# Designing a nanobody against YcnE

The target is YcnE from Acetonema longum.

Target sequence: MIVVHAKSKIKPECIEAFLEQAEIVIRATRAEAGCISYQLMADTVSNDSFMFVEEWTDREALDRHFKTPHFAAFGSTVKDMRLDRSVKVFQAEEIKI

Starting nanobody, numbered sequentially along the chain: QVQLQESGGGLVQAGGSLRLSCVASGRIHSDIVSVWFRQAPGKERKFVAAISDSETLLAESVKGRFTISRDNAKNTVHLQMNSLKPEDTAVYYCHSVDFSSGRDYWGKGTQVTVSS

A model of the two together, with the target as the first chain:
């Protein structure tokens, strides 16, 4: 399983527009084969900070996601809304309790 | 080095058609996603259309009027614009993301003006 944490710090005046664009990309991404989960989380302490939390079946599914028109459209649309961005990708195995 | 050049802009009457082209100098890979944007004077840049190997996406405001296509043999992406409206007046930019190299490229833009 592949886990992605994509953090963004958003210009205060752009937050509403960013969230609107995020809803669009989330709906499109959740329809992709190999997308297990895809959601945007807000930092309750830092109101300009958000993280996409993503789960993918394998690396091939994530690579296909990066090549989708909706991913490219989102990235290009929100590029100028960001103050900072970082992305971490993990290969992970769920531990069942 | 990849360079993008847009062409096909100009002045057209409302209801008319234009076909924009974005030609890449250099190799186009199957991993390229191409995007058209437009920017009206004093306005933010807005998404118009995108194309990958297997999928296309159009902005809601242009669905049914615009079509995006790609000719890999000529390293060219086309935006066919039909039923043009004055609201479509903008500079249109081509953007390509090369996923193999992790690089992206922008064109200089082409002006589209739709007269009422």
């Amino acid at each position: 399983m592949i886990v992605v944490h994509a953090k963004s710090k958003i210009k205060p005046e752009c937050i509403e527009a960013f969230l609107e664009q995020a809803e669009i990309v989330i709906r499109a991404t959740r329809a992709e084969a190999g997308c297990i989960s895809y959601q945007l989380m807000a930092d309750t302490v830092s109101n300009d900070s958000f993280m996409f939390v993503e789960e993918w079946t394998d690396r091939e599914a994530l690579d296909r996601h990066f090549k989708t028109p909706h991913f490219a459209a989102f990235g290009s649309t929100v590029k100028d809304m960001r103050l900072d961005r970082s992305v971490k990708v993990f290969q992970a195995e769920e531990i069942k309790i | 080095q990849v360079q993008l050049q847009e062409s096909g802009g100009g002045l057209v009457q409302a209801g008319g058609s234009l076909r924009l082209s974005c030609v890449a100098s250099g190799r186009i890979h199957s991993d390229i996603v191409s995007v058209w944007f437009r920017q009206a004077p004093g306005k933010e840049r807005k998404f118009v259309a995108a194309i990958s190997d297997s999928e296309t996406l159009l902005a809601e405001s242009v669905k049914g009027r615009f079509t995006i296509s790609r000719d890999n043999a000529k390293n060219t992406v086309h935006l066919q614009m039909n039923s043009l409206k004055p609201e479509d007046t903008a500079v249109y930019y081509c953007h390509s993301v090369d996923f193999s190299s992790g690089r992206d490229y922008w064109g200089k833009g082409t002006q589209v003006t739709v007269s009422s």

All structures and binding outcomes here are computed predictions, not laboratory measurements.

## The CDR1 and CDR2 loops

What effect do Asp31→Pro in the binder's CDR1 and Ala50→Met in its CDR2 have on affinity? Predicted affinity decreases. The round removes a charge, stiffens a loop and adds bulk, but neither design has a reliable pose, so contacts cannot explain the result. The starting design remains the incumbent, the best so far and the base for the next round.

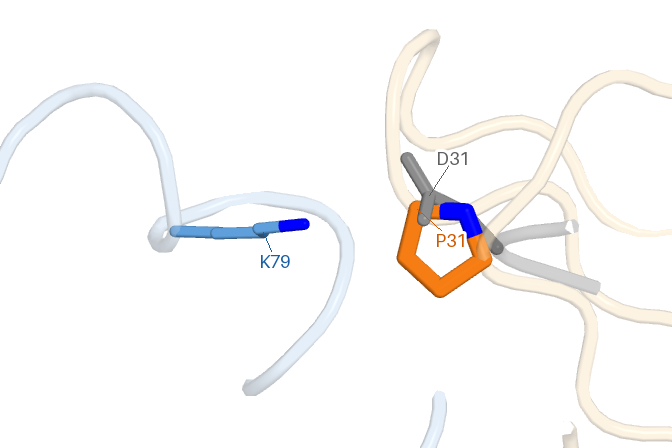
Asp31→Pro near target Lys79, with the old binder overlaid on the new pose; old side chains are gray, new ones orange and target residues blue. The close-ups each come from a single predicted structure, whose polar contacts are dashed; the text follows the consensus of the predictions, so the two can differ.

Is binding preserved, improved or reduced by Ser52→Gln, Thr56→Tyr and Leu57→Val, all in CDR2? It is predicted to be reduced. Two side chains grow and one shrinks, yet the binder still finds no definite place on the target, leaving the cause unclear. All three are discarded.

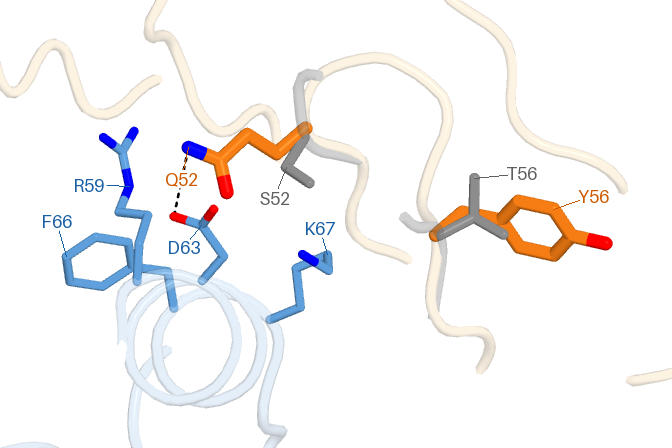
Ser52→Gln and Thr56→Tyr with target Asp63, Phe66 and Lys67, the old binder overlaid on the new pose.

What would you expect Asp31→Gln in CDR1 and Glu55→Trp in CDR2 to do to binding strength? The model expects them to weaken it. Two acids give way to an amide and a large aromatic ring, again without a dependable pose to interpret. The starting design stays.

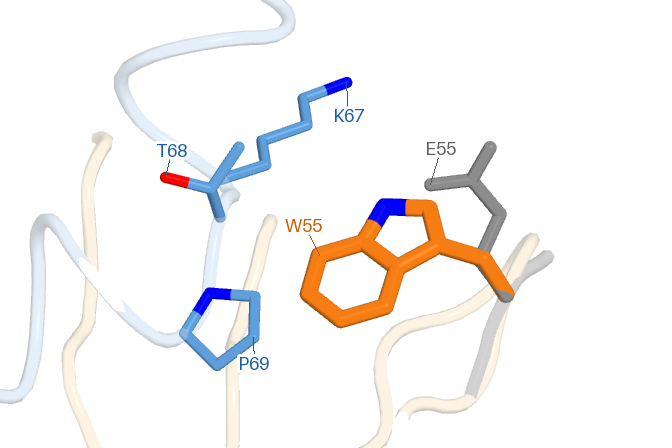
Glu55→Trp with target Lys67, Thr68 and Pro69, the old binder overlaid on the new pose.

How does Ser52→Asn alone, in CDR2, affect affinity? Predicted affinity increases greatly. A well-defined pose now appears, in which Asn52 hydrogen-bonds to the backbone of target Lys67 and rests against target Pro69. Asparagine reaches a little farther than serine, and its amide may be just long enough to anchor the loop to that backbone. This design becomes the incumbent.

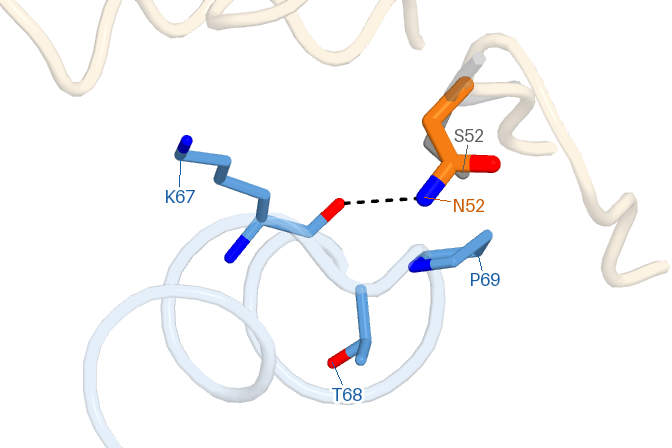
Ser52→Asn beside target Lys67, Thr68 and Pro69.

Does binding hold, improve or decline with Val33→Thr in CDR1 plus Asn52→Gly and Leu57→Val in CDR2? The prediction is a steep decline. In the incumbent, Val33 lies against target Lys67 and Ala72, Leu57 covers target Pro69 and His70, and Asn52 supplies its backbone hydrogen bond. The variant has no trustworthy pose. Losing the amide is a plausible cause, though the more polar residue at 33 and the shorter one at 57 could contribute. None is kept.

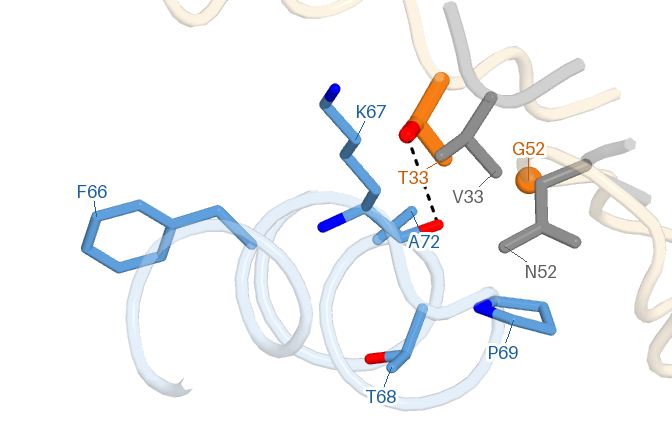
Val33→Thr and Asn52→Gly near target Lys67, Pro69 and Ala72.

## CDR3 and its neighbouring loops

What might Phe99→Tyr and Arg103→Leu, both in CDR3, do to the strength of binding? They are predicted to strengthen it. Phe99 sits against target Asp63, Phe66 and Lys67. Tyrosine keeps the packing on Phe66 and Lys67 and adds a hydrogen bond to Asp63, a natural partner for a hydroxyl. Binder position 103 makes no lasting contact before or after. The tyrosine offers the more visible explanation, but the pair is only tested together, and both enter the incumbent.

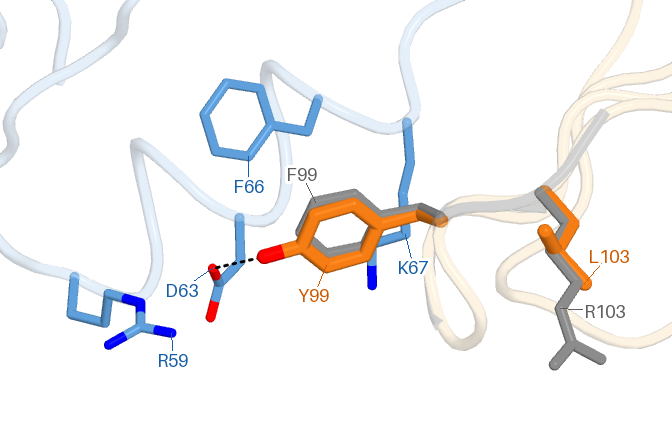
Phe99→Tyr and Arg103→Leu, with target Asp63, Phe66 and Lys67.

What happens to affinity with Ala50→His and Ile51→Thr in CDR2 and Val97→Leu in CDR3? Computed affinity falls sharply. In the incumbent, Ala50 packs against target Pro69, Ile51 grazes the same proline, and Val97 brushes target Ala72 and Ser76. The variant no longer settles into a clear pose. Larger side chains at 50 and 97 may crowd the interface, although no single mutation can be blamed. The incumbent stands.

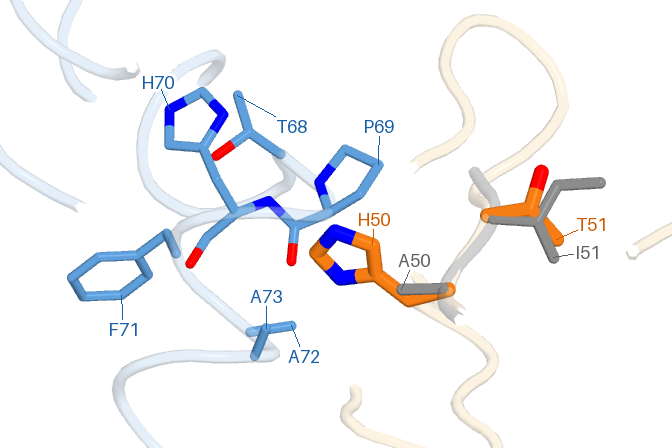
Ala50→His and Ile51→Thr near target Pro69 and His70, overlaid on the earlier pose.

Is binding preserved, improved or reduced following Glu55→Arg in CDR2 with Tyr99→Phe and Asp104→Gln in CDR3? It is greatly reduced in the model. The round reverses the charge of a residue lying on target Pro69, removes the hydroxyl that bonds to target Asp63, and neutralizes the acid paired with target Lys79. No convincing pose survives. A more positive binder may suit this lysine-bearing surface poorly, and the variant is dropped.

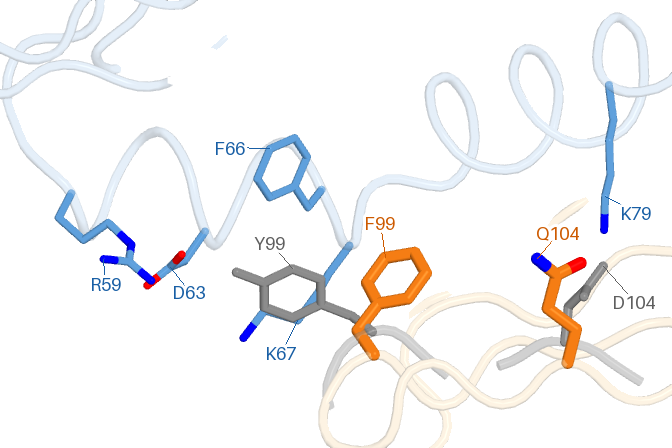
Tyr99→Phe and Asp104→Gln with target Asp63, Phe66 and Lys79, overlaid on the earlier pose.

What would you expect from Asp31→Ser, Asn52→Arg and Tyr99→Phe, one in each CDR? Much weaker binding is predicted. The incumbent holds target Lys67 by both side chain and backbone, with Asp31 forming a salt bridge and Asn52 a hydrogen bond. The variant gives up both groups, along with the Tyr99 hydroxyl, and its pose becomes uncertain. Arginine may also be unwelcome so near a lysine. Nothing carries forward.

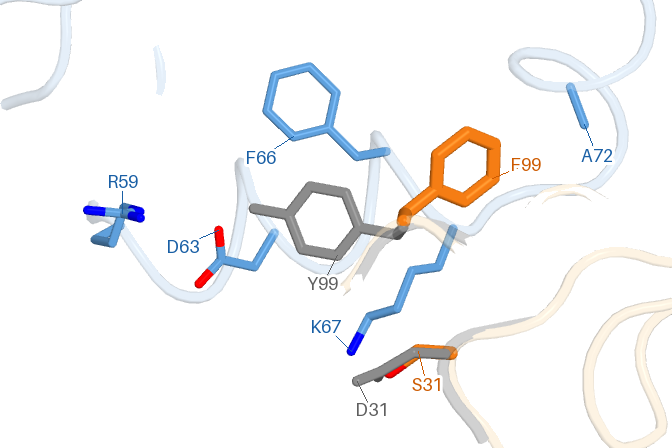
Tyr99→Phe and Asp31→Ser with target Asp63, Phe66 and Lys67, overlaid on the earlier pose.

How does affinity respond to Asn52→Leu in CDR2 with Tyr99→Phe in CDR3? Predicted affinity drops a long way. Leucine resembles asparagine in shape, but its side chain cannot hydrogen-bond to the backbone of target Lys67, and the variant lacks a reliable pose. Since Phe99 was compatible with a clear pose in an earlier incumbent, suspicion falls mainly on position 52, without proof. Asn52 and Tyr99 stay.

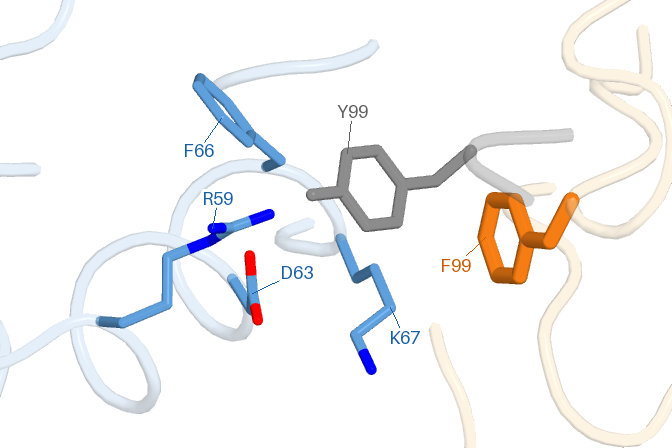
Tyr99→Phe near target Asp63, Phe66 and Lys67, overlaid on the earlier pose.

## Along the target's helices

Does Val97→Gln in CDR3 preserve, improve or reduce binding? It reduces predicted binding. Valine only skims target Ala72 and Ser76, whereas glutamine packs on Ala72 and hydrogen-bonds to its backbone and to Ser76. These added contacts do not explain the loss. Perhaps fitting a longer side chain here costs more than its bonds repay. Val97 remains.

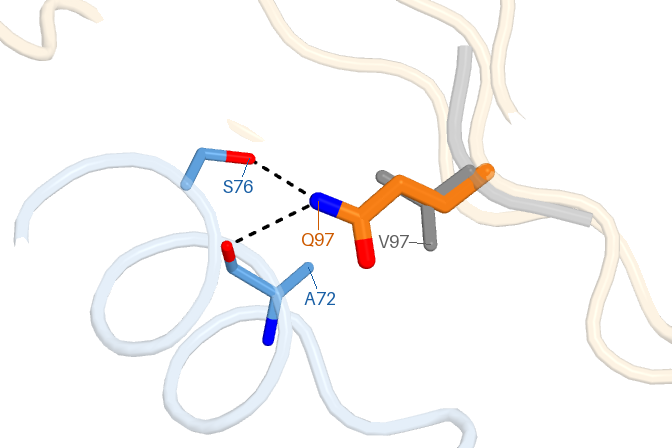
Val97→Gln beside target Ala72 and Ser76.

What should Ser54→Asp and Leu57→Phe in CDR2, with Ser100→Leu in CDR3, do to binding strength? The model expects them to strengthen it. Phe57 retains leucine's contacts with target Pro69 and His70 and extends to target Ile24 and Ala73, a largely nonpolar patch suited to a broad ring. Leu100 packs on target Phe66, where serine had no steady partner. Binder position 54 makes no persistent contact either way, and Tyr99 loses its packing on target Lys67. Added hydrophobic contact probably drives the gain, though no mutation is isolated. All three join the incumbent.

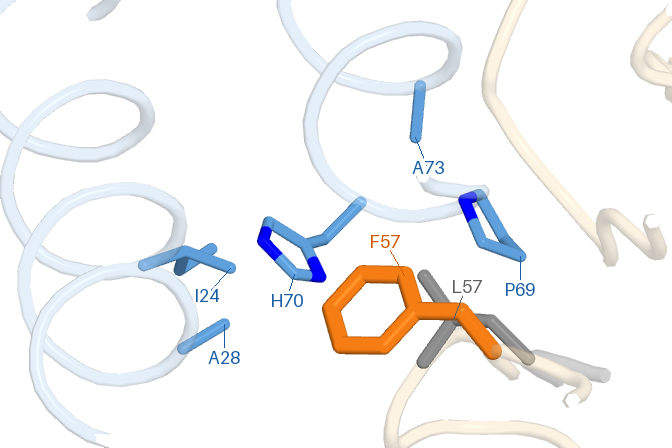
Leu57→Phe with target Ile24, Pro69, His70 and Ala73.

What is the effect of Val97→Leu, by itself in CDR3, on affinity? Predicted affinity decreases sharply. Val97 now just brushes target Ser76, while leucine presses against target Ala72. The contacts alone show no fault, but a polar and a nonpolar replacement have each fared worse, and both are longer than valine. That suggests limited room beside this helix, or a need for valine's compact branching. The mutation is discarded.

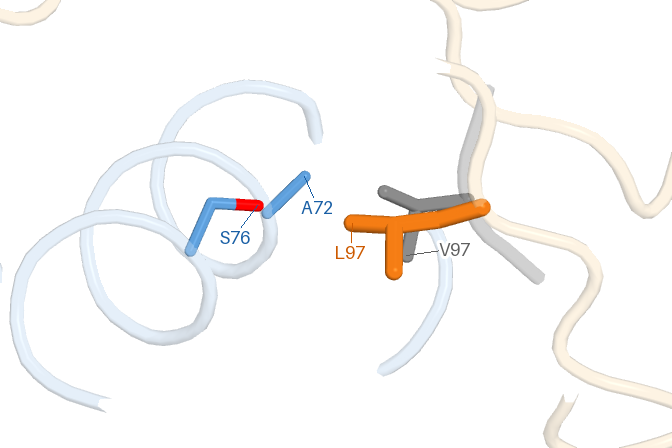
Val97→Leu beside target Ala72 and Ser76.

Is binding maintained, improved or reduced by Phe57→Tyr in CDR2 and Tyr99→Glu in CDR3? The model has it greatly reduced. Tyr57 still meets target Pro69, His70 and Ala73 but loses Ile24. In this incumbent, Tyr99 packs on target Phe66 and Phe71, and glutamate keeps only Phe71. Both mutations bring more polar groups to nonpolar surfaces, which may account for the loss. The incumbent is unchanged.

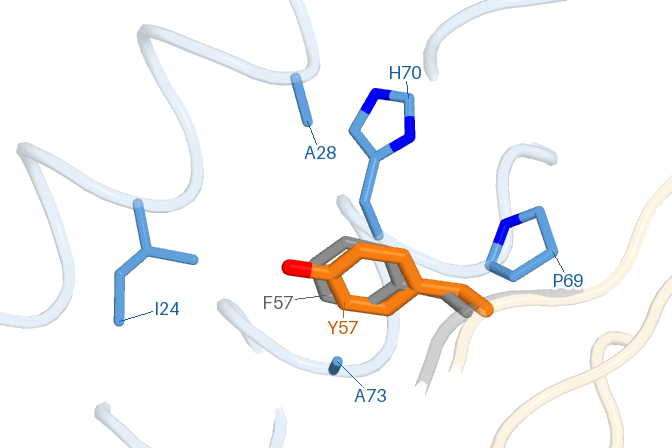
Phe57→Tyr with target Ile24, Pro69, His70 and Ala73.

What would you expect Leu100→Gly and Asp104→Tyr, both in CDR3, to do to binding? They are predicted to weaken it. Glycine gives up the packing on target Phe66, and tyrosine trades the salt bridge to target Lys79 for glancing contact with that lysine and target Ser76. Elsewhere, binder Val97 gains contact with target Ala72, while framework Phe37 loses target Thr77. Either mutation could be responsible, and neither is kept.

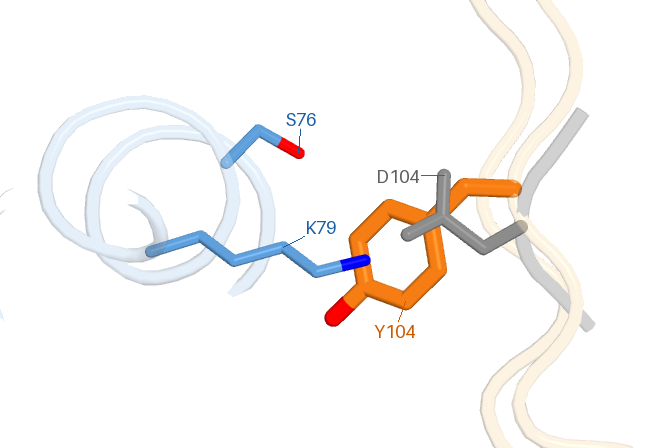
Asp104→Tyr near target Ser76 and Lys79.

How do Ile51→Leu and Asn52→Gln in CDR2, with Leu100→Phe in CDR3, change affinity? Computed affinity falls steeply. Ile51 has only slight contact with target Pro69, Asn52 bonds to the backbone of target Lys67, and Leu100 lies on target Phe66. After the mutations, the model cannot place the binder with confidence. Glutamine keeps the amide but may carry it too far, though the other two changes could also matter. The incumbent holds.

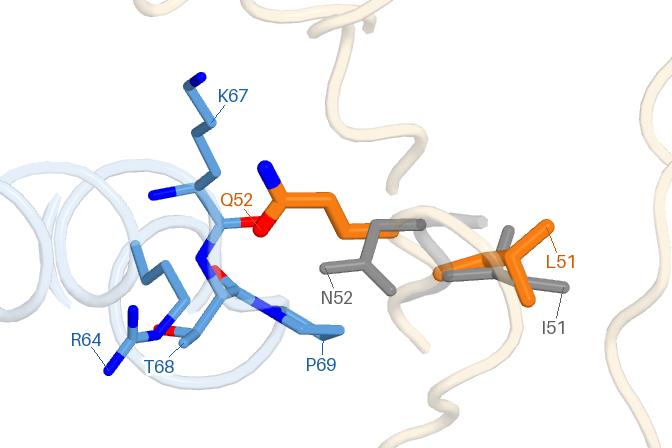
Asn52→Gln and Ile51→Leu near target Lys67, Thr68 and Pro69, overlaid on the earlier pose.

Is binding preserved, improved or reduced following Thr56→Ser and Phe57→Ile in CDR2? Predicted binding is reduced. Serine loses threonine's faint touch on target Pro69. Isoleucine covers target Pro69 and His70, as leucine did, but misses target Ile24 and Ala73. This supports the inference that the reach of the phenyl ring matters, and both mutations are dropped.

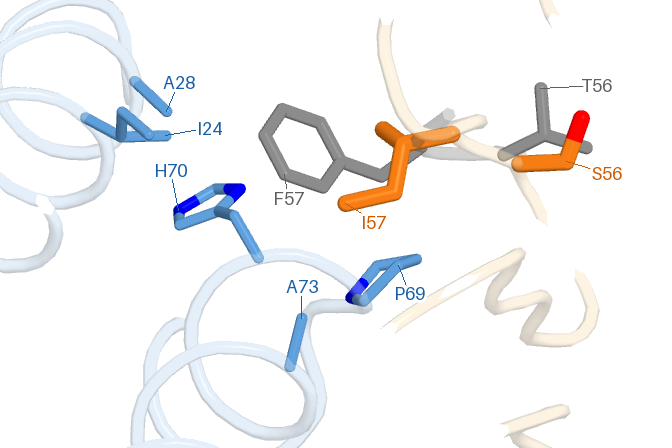
Phe57→Ile and Thr56→Ser with target Ile24, Pro69, His70 and Ala73.

## What the target wants

The best design overall is the last incumbent, carrying Ser52→Asn, Ser54→Asp, Leu57→Phe, Phe99→Tyr, Ser100→Leu and Arg103→Leu. It has a confidently modelled interface and is predicted to bind far better than the start.

Final sequence: QVQLQESGGGLVQAGGSLRLSCVASGRIHSDIVSVWFRQAPGKERKFVAAINDDETFLAESVKGRFTISRDNAKNTVHLQMNSLKPEDTAVYYCHSVDYLSGLDYWGKGTQVTVSS

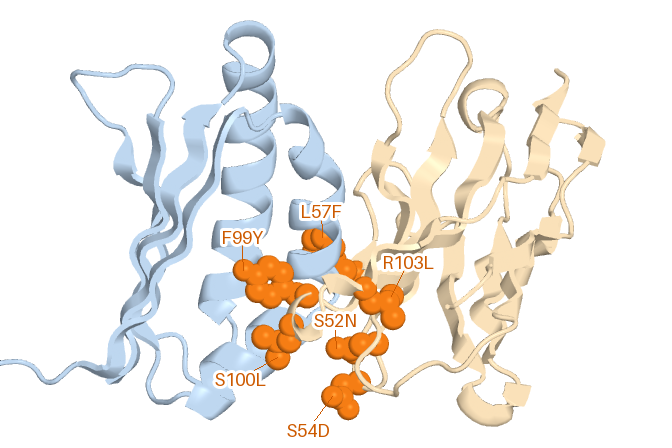
The final complex, with the target pale blue, the binder pale orange and side chains that differ from the start as orange spheres.

Most clearly, the predictions favor asparagine at binder position 52, bonding to the backbone of target Lys67. Every design with another residue there lacks a reliable pose, although those made from an Asn52 design also carry other mutations.

Around that anchor, they favor nonpolar packing. Binder Val33, Ala50 and Glu55 lie against target Pro69, and Phe57 spans target Ile24, Pro69, His70 and Ala73. Binder Tyr99 meets target Phe66 and Phe71, with Leu100 also on Phe66. The earlier hydrogen bond from Tyr99 to target Asp63 is absent from the final model, so the ring may matter more than the hydroxyl.

The favored design also keeps acids at binder positions 31 and 104, paired with target Lys67 and Lys79. Binder His95 hydrogen-bonds to target Ser76, framework Phe37 packs on target Ser76 and Thr77, and framework Phe47 on target Ala73, though these three binder residues are never varied.

The predictions argue against lengthening Val97, even when that adds contacts. With less certainty, because the mutations come in groups, they also argue against replacing Asn52, removing either lysine's acidic partner, shrinking Phe57 or Leu100, and making positions 57 and 99 more polar.